The target is a DUF424 family protein from Infirmifilum. Its binding site spans several strands and the neighboring helices and loops.

Target sequence: MRRIAVKVHTSGQYTLLAMCDEDLLGKEVNHGRVRVKFTEGFFGDNLLDPDSPELDAMLARADSITAFGRTCVERLARTFPSVSEAMIEVGGIPHVQIFKVPFE

Starting binder, a 93-residue minibinder: RKFSRLIGKGVRVKSSRGVIPAKVVRKGGLKARINVFKDDKDPKKAMVTVRVNEPADDDFLDEIEAAVDELLDDEVEDVNIFIGVYDEDEELQ

Here is the predicted structure of the unmutated complex.
């Protein structure tokens, strides 16, 4: 079963859950001139099963989510159906962002 | 310092949580909400998330980068900016 890497970041009161598929850690992909690096410093060294109750709690608490990878995006689509229509591909990797709080 | 920016779509999910303060940049009808996150293992790196209410033109993207630059410590050298354009249908979730 594929696992996912997760890390919670905080800026003031605002939280971001960074997620990527386990197999992306330590890699980078190119999307045009943009290079995306999947570092443990940002996507974390906490590996979770997609069905883990810990992930359920993290998804509920996060103010925003930034996710890369097929396993991550498919998991998010189960909780947030609109994800399937909003995802893009970055260097062949599925990617989506979720925002929960009002704009201002 | 080096900016790498990726533009994609964002999903809005309703939350009972109220407004949380953040930097907002405006140009006409365009607005961007900016949040900066530093790497807690590497003080030279940061990730920035930006929500924009509609596709931004190049001038507005320059204003966003200028605002991000003002929010970052001088020691930050590598910045990834993830821009999500707001999707009107997301409010129906």
């Amino acid at each position: 079963m594929r696992r996912i890497a997760v890390k919670v970041h905080t800026s003031g009161q605002y939280t971001l859950l960074a997620m990527c598929d386990e197999d992306l850690l330590g890699k980078e992909v190119n999307h045009g001139r943009v290079r995306v690096k999947f570092t443990e410093g940002f996507f974390g060294d906490n590996l979770l099963d997609p069905d883990s109750p810990e992930l359920d709690a993290m998804l509920a608490r996060a103010d925003s989510i930034t996710a890369f990878g097929r396993t991550c995006v498919e998991r998010l689509a189960r909780t947030f159906p609109s994800v399937s229509e909003a995802m893009i591909e970055v260097g062949g990797i599925p990617h989506v962002q979720i925002f929960k709080v009002p704009f201002e | 310092r080096k900016f790498s920016r990726l533009i994609g779509k964002g999903v809005r999910v309703k939350s009972s949580r109220g407004v949380i303060p953040a930097k907002v940049v405006r140009k006409g009808g365009l607005k961007a909400r900016i949040n900066v996150f530093k790497d807690d293992k590497d003080p030279k790196k940061a990730m920035v998330t930006v929500r924009v209410n509609e596709p931004a033109d190049d001038d507005f993207l320059d204003e966003i980068e200028a605002a991000v630059d003002e929010l970052l410590d001088d020691e930050v050298e590598d910045v990834n900016i993830f821009i999500g354009v707001y999707d009107e249908d997301e409010e129906l979730q």

All structures and binding changes here come from computer prediction, with nothing measured in the lab. Each round makes replacements in the binder and compares the result with the baseline, the best design so far, which changes only when a variant improves on it.

Problem 1. Binder Ala32 grazes target Phe103, and binder Asn53 has no stable target contact. Good or bad for binding: Ala32Val+Asn53Asp?

Solution. Bad, the prediction says. Neither new residue holds onto the target, and binder Val36 loses its backbone hydrogen bond to target Ser11. The effect may be indirect, and neither replacement can be singled out.

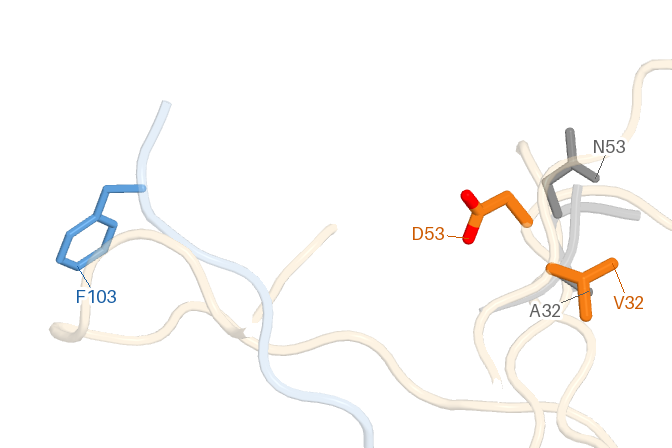
Ala32Val+Asn53Asp near target Phe103, with old side chains in gray, new ones in orange and the target's in blue. Only one of the repeated predictions is pictured each time, with dashes for its possible hydrogen bonds; only those that persist from model to model count as bonds in the text.

Problem 2. Binder Asp40, in a loop, forms a salt bridge with target Lys7. Is the Asp40Glu variant a weaker or stronger partner?

Solution. Apparently neither, as modelled. Glu40 keeps the bridge and rests against Lys7, suggesting that either acid can reach.

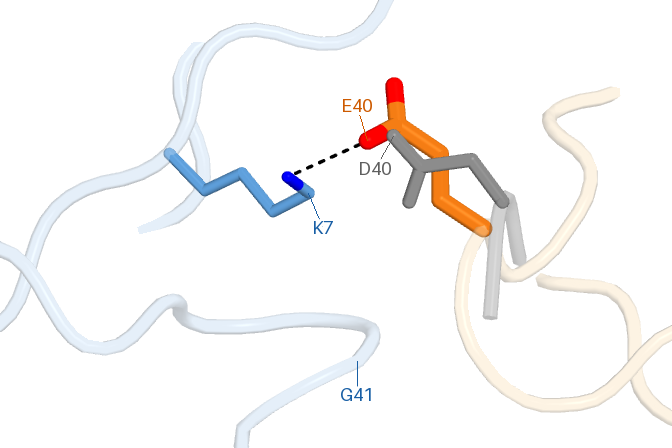
Asp40Glu with target Lys7 and Gly41.

Problem 3. Binder Arg12 skims target residues 99 to 102. Binder Arg51 lies against target Phe99 and Phe103 and hydrogen-bonds to the backbone of Val101 and Pro102. What's the binding verdict on Arg12Asp+Arg51Ile?

Solution. Unfavorable: weaker predicted binding. Asp12 meets target Val101, while Ile51 retains only Phe99. Isoleucine cannot supply arginine's hydrogen bonds, a plausible cost, though either replacement could be responsible.

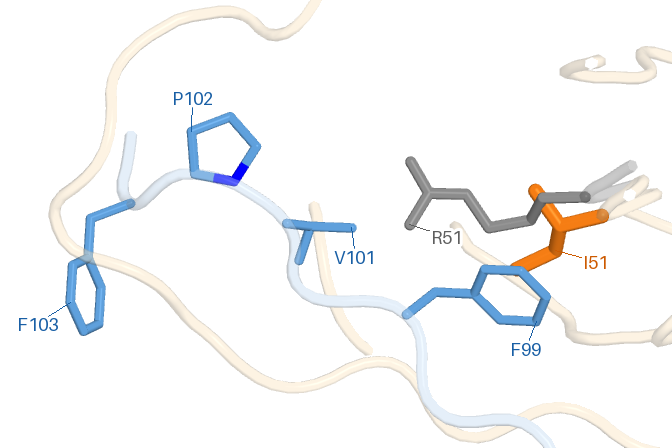
Arg51Ile with target Phe99, Val101, Pro102 and Phe103.

Problem 4. Binder loop residue Arg17 forms a salt bridge with target Asp63 and a hydrogen bond to the Gln13 backbone. True or false: Arg17Tyr changes binding very little.

Solution. False; predicted binding deteriorates. Tyr17 makes neither interaction and only brushes target Pro102. This acidic spot probably prefers a positive charge.

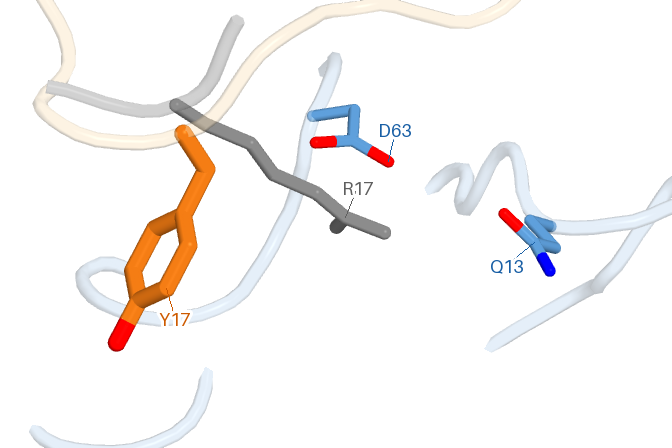
Arg17Tyr with target Gln13 and Asp63.

Problem 5. Lys14, on the binder's first strand, lightly contacts target Lys100. Is Lys14Arg good or bad for binding?

Solution. Neither, by prediction. Arg14 keeps the charge and finds no lasting partner. Binder Gln93 lets go of target Ser82 at no evident cost.

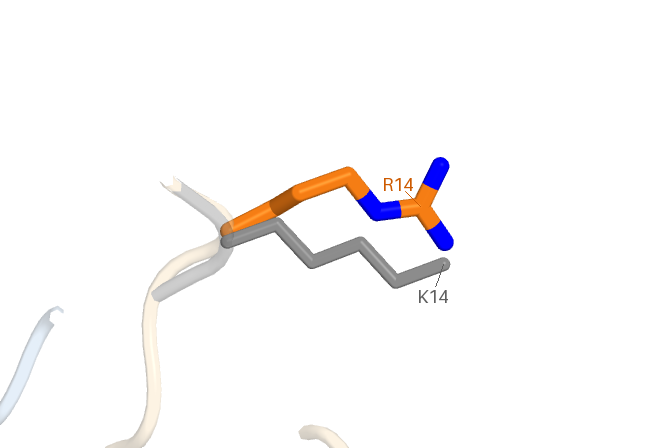
Lys14Arg, with no target residue near enough to draw.

Problem 6. Gly84, on the binder's fifth strand, just reaches target Gln97 and Phe99. Does Gly84Glu make a weaker or stronger partner?

Solution. Weaker, it appears from the prediction. Glu84 presses against both, but other binder contacts with target Phe68, Ala86 and Gln13 disappear. The added bulk may nudge the binder out of place.

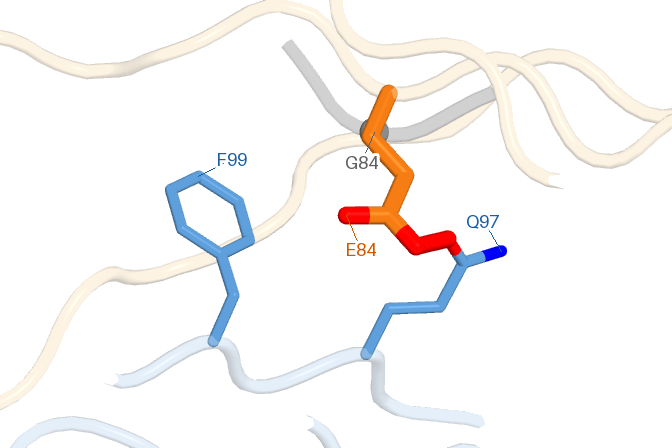
Gly84Glu with target Gln97 and Phe99.

Problem 7. Gly8, on the binder's first strand, grazes target Ile88. What's the verdict on Gly8Ala?

Solution. Indifferent: no real change in computed binding. The new methyl group settles against Ile88, while gains and losses elsewhere seem to cancel.

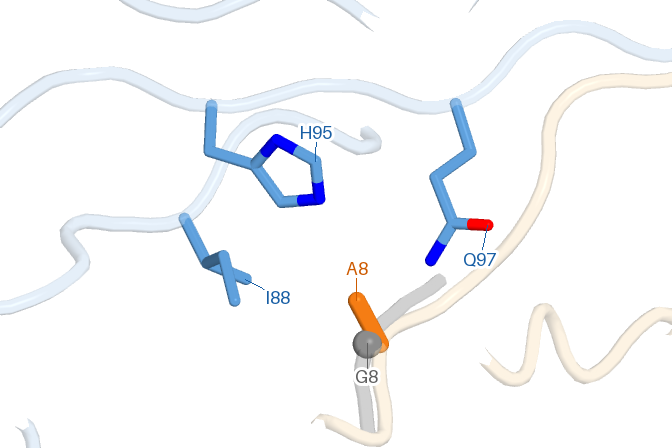
Gly8Ala with target Ile88, His95 and Gln97.

Problem 8. Binder Arg5, on the same strand, has only marginal contact with target Val34. True or false: compared with the baseline, Arg5Asn changes binding very little.

Solution. True, as modelled. Asn5 is just as peripheral, so this side chain probably contributes little.

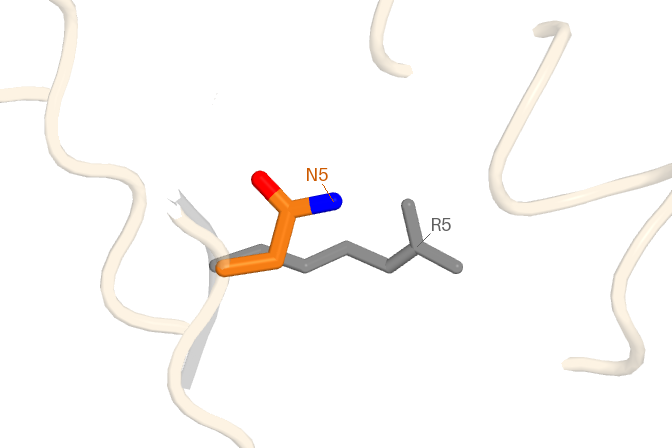
Arg5Asn, with no target residue in drawing range.

Problem 9. Thr49, on the binder's fourth strand, rests on target Leu16, while Asp78, on its fifth, has no lasting target contact. Good or bad for binding: Thr49Glu+Asp78Glu?

Solution. Good, with a large predicted gain, and this becomes the baseline. Glu49 keeps the Leu16 contact, hydrogen-bonds to target Tyr14 and Ser64, and lies against Tyr14 and Phe99. Glu78 forms a salt bridge with target Lys37. The longer side chains probably bring their carboxylates within reach of these hydroxyl and amino groups, but their separate contributions are unknown.

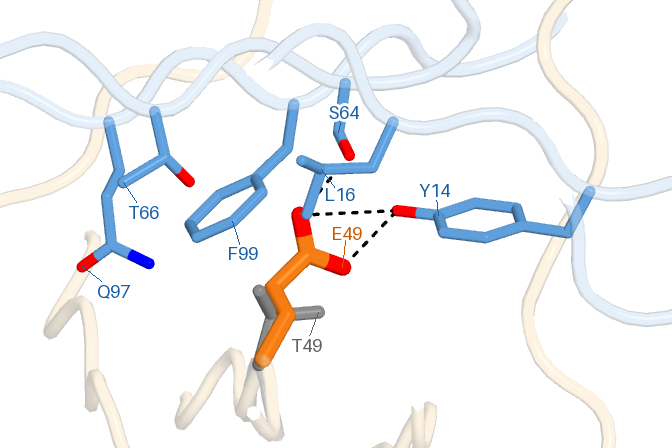
Thr49Glu with target Tyr14, Leu16, Ser64, Thr66, Gln97 and Phe99.

Problem 10. Phe37, on the binder's third strand, covers target His9, Thr10, Ser11, Tyr14 and Leu16. Binder Arg51 now hydrogen-bonds to target Tyr14 and touches Phe99. Is Phe37Val+Arg51Asn a weaker or stronger partner?

Solution. Far weaker, the prediction suggests. Val37 keeps only target His9, and Asn51 only Phe99. Both side chains seem too short to preserve the old contacts, though the loss cannot be divided between them.

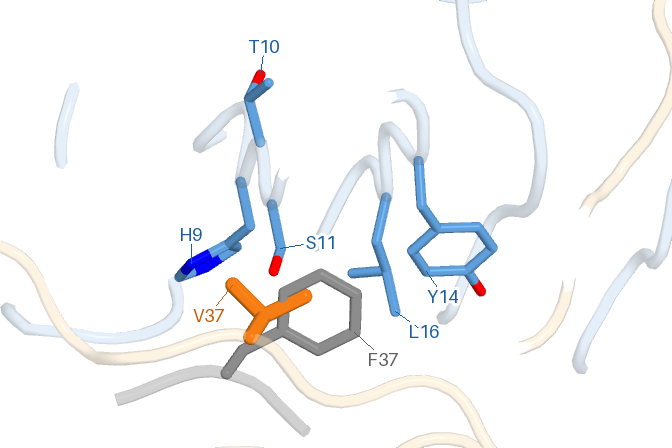
Phe37Val with target His9, Thr10, Ser11, Tyr14 and Leu16.

Problem 11. Val13, on the binder's first strand, nestles against target Phe80, Ile98 and Lys100, and its backbone pairs with Phe99 and Val101. What's the binding verdict on Val13Gly?

Solution. Favorable: stronger predicted binding, and Gly13 joins the baseline. The side-chain contacts vanish, but the backbone pairing survives. Binder Arg17 regains contacts with target Gln13 and Asp63 lost in round 9, while binder Glu78 loses its salt bridge. Removing bulk may let the strand and adjoining loop seat better.

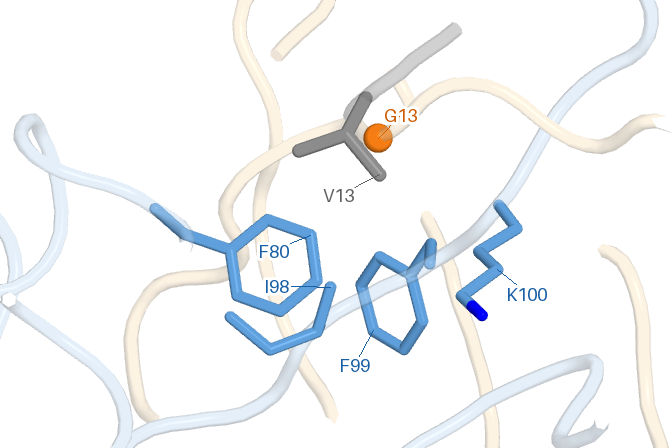
Val13Gly with target Phe80, Ile98, Phe99 and Lys100.

Problem 12. Binder Ser16, in that adjoining loop, brushes target Phe103. True or false: Ser16Pro changes binding very little.

Solution. False; predicted binding deteriorates sharply. Pro16 meets target Lys100, but binder Arg17 no longer rests against target Asp63, and binder Lys9 loses target Ile88 and its backbone bond to Gln97. Proline's rigid ring may distort the loop and disturb the preceding strand.

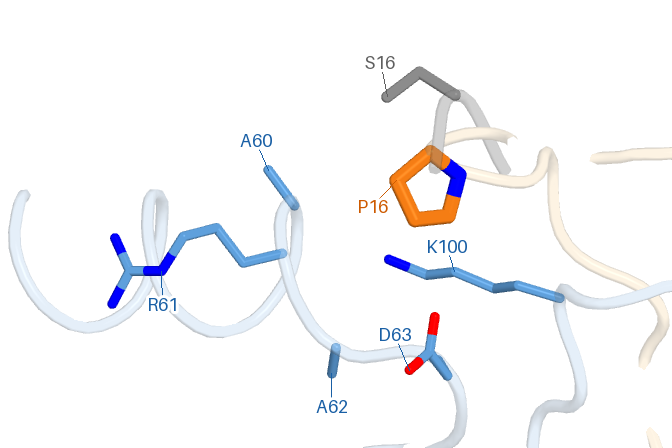
Ser16Pro with target Ala60, Arg61, Ala62, Asp63 and Lys100.

Problem 13. Arg51, on the binder's fourth strand, touches target Phe99 and now hydrogen-bonds to both Tyr14 and the Lys100 backbone. Good or bad for binding: Arg51Phe?

Solution. Bad, as computed. Phe51 contacts target Gln97, Ile98 and Phe99 but gives up both hydrogen bonds, and binder Glu49 no longer lies against target Tyr14 and Phe99. Nonpolar contact apparently cannot replace arginine's polar reach, in keeping with rounds 3 and 10.

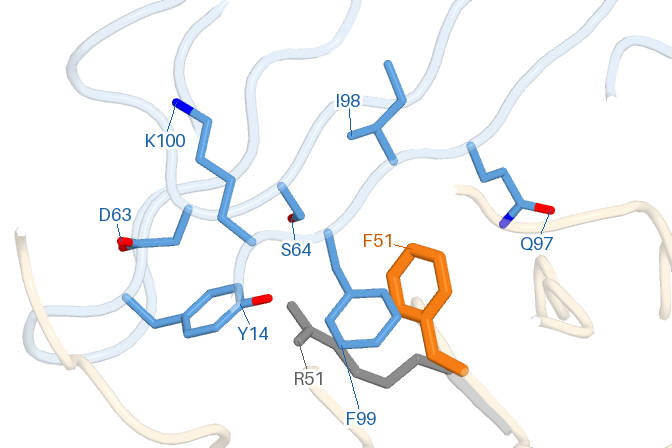
Arg51Phe with target residues including Tyr14, Gln97, Ile98, Phe99 and Lys100.

Problem 14. Binder loop residue Val19 leans on target Tyr14 and Asp63. Is the Val19Pro variant a weaker or stronger partner?

Solution. Apparently neither, in the prediction. Pro19 leans on target Pro102 instead, perhaps an even trade.

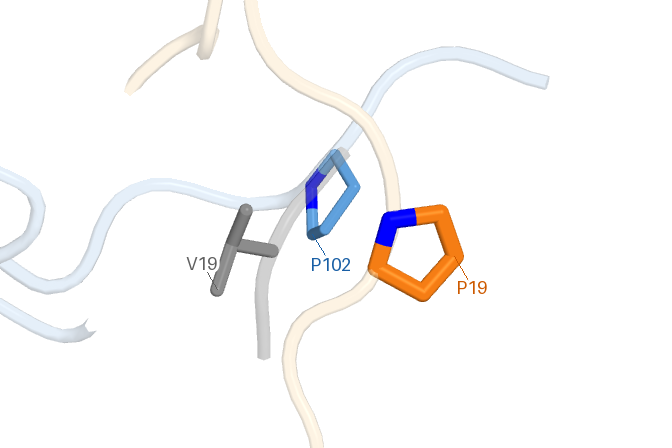
Val19Pro with target Pro102, the old binder overlaid on the new pose.

Problem 15. Leu92, in the binder's C-terminal tail, sits against target Val101. What's the verdict on Leu92Glu?

Solution. Unfavorable: much weaker predicted binding. Glu92 finds no stable partner, and binder Lys9 loses its hold on target Ile88 and Gln97. A charged group probably suits the nonpolar valine poorly, releasing an anchor for the tail.

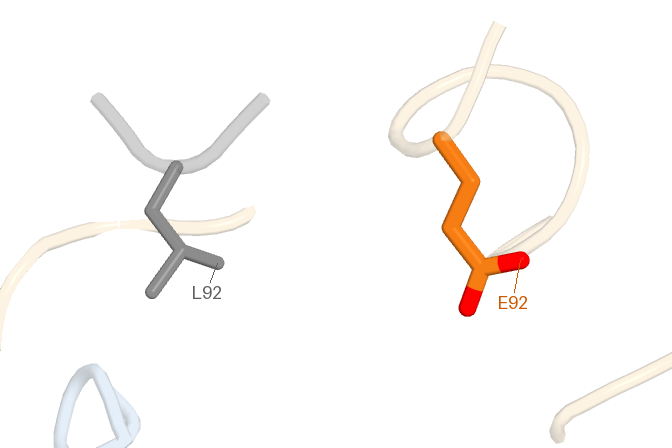
Leu92Glu, with the old binder overlaid on the new pose and no target residue close enough to show.

Problem 16. Arg12, on the binder's first strand, only skims target Phe99 and Val101. True or false: Arg12His changes binding very little.

Solution. False; computed binding falls steeply. His12 still skims Phe99, while binder Leu6 loses target His31 and binder Lys9 loses target Ile88 and Gln97. The strand may shift, but the faint contacts at position 12 do not explain so large an effect.

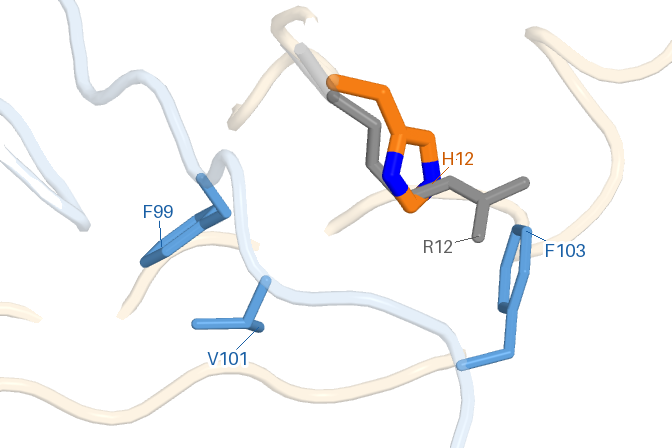
Arg12His with target Phe99, Val101 and Phe103.

The best design carries Val13Gly+Thr49Glu+Asp78Glu, from rounds 9 and 11. It is predicted to bind far better than the start, and its interface is modelled with confidence.

Final sequence: RKFSRLIGKGVRGKSSRGVIPAKVVRKGGLKARINVFKDDKDPKKAMVEVRVNEPADDDFLDEIEAAVDELLDDEVEEVNIFIGVYDEDEELQ

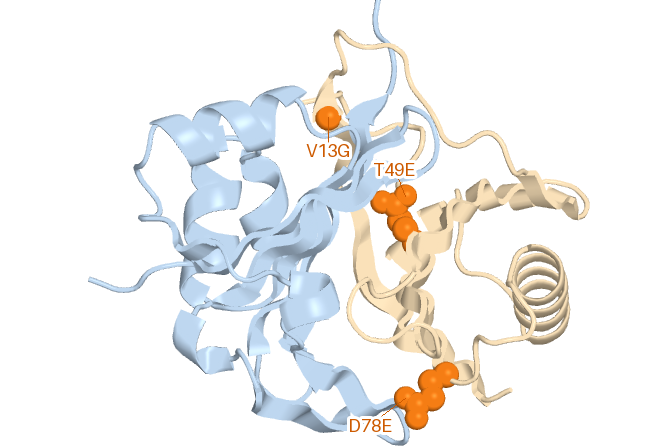
The whole final complex, with the target in pale blue, the binder in pale orange and side chains that differ from the start as orange spheres.

The predictions favor a binder whose first strand pairs, through the backbone of positions 9, 11 and 13, with target Gln97, Phe99 and Val101. Glycine is preferred to valine at 13. They also favor polar side chains with reach: binder Arg17 for target Asp63, and binder Arg51 for target Tyr14 and the nearby backbone. Glutamates at 49 and 78 are favored as a pair, although only Glu49, bonded to target Tyr14 and Ser64, keeps its partners in the final complex. Nonpolar contact comes from binder Leu92 on target Val101 and from the broad ring of binder Phe37, whose importance is likely but not isolated.

The replacements tried at binder positions 5, 8, 14, 19 and 40 make little predicted difference. The predictions argue against histidine at 12, proline at 16, aromatic rings in place of arginine at 17 or 51, and glutamate at 84 or 92. They also disfavor the pairs Ala32Val+Asn53Asp, Arg12Asp+Arg51Ile and Phe37Val+Arg51Asn.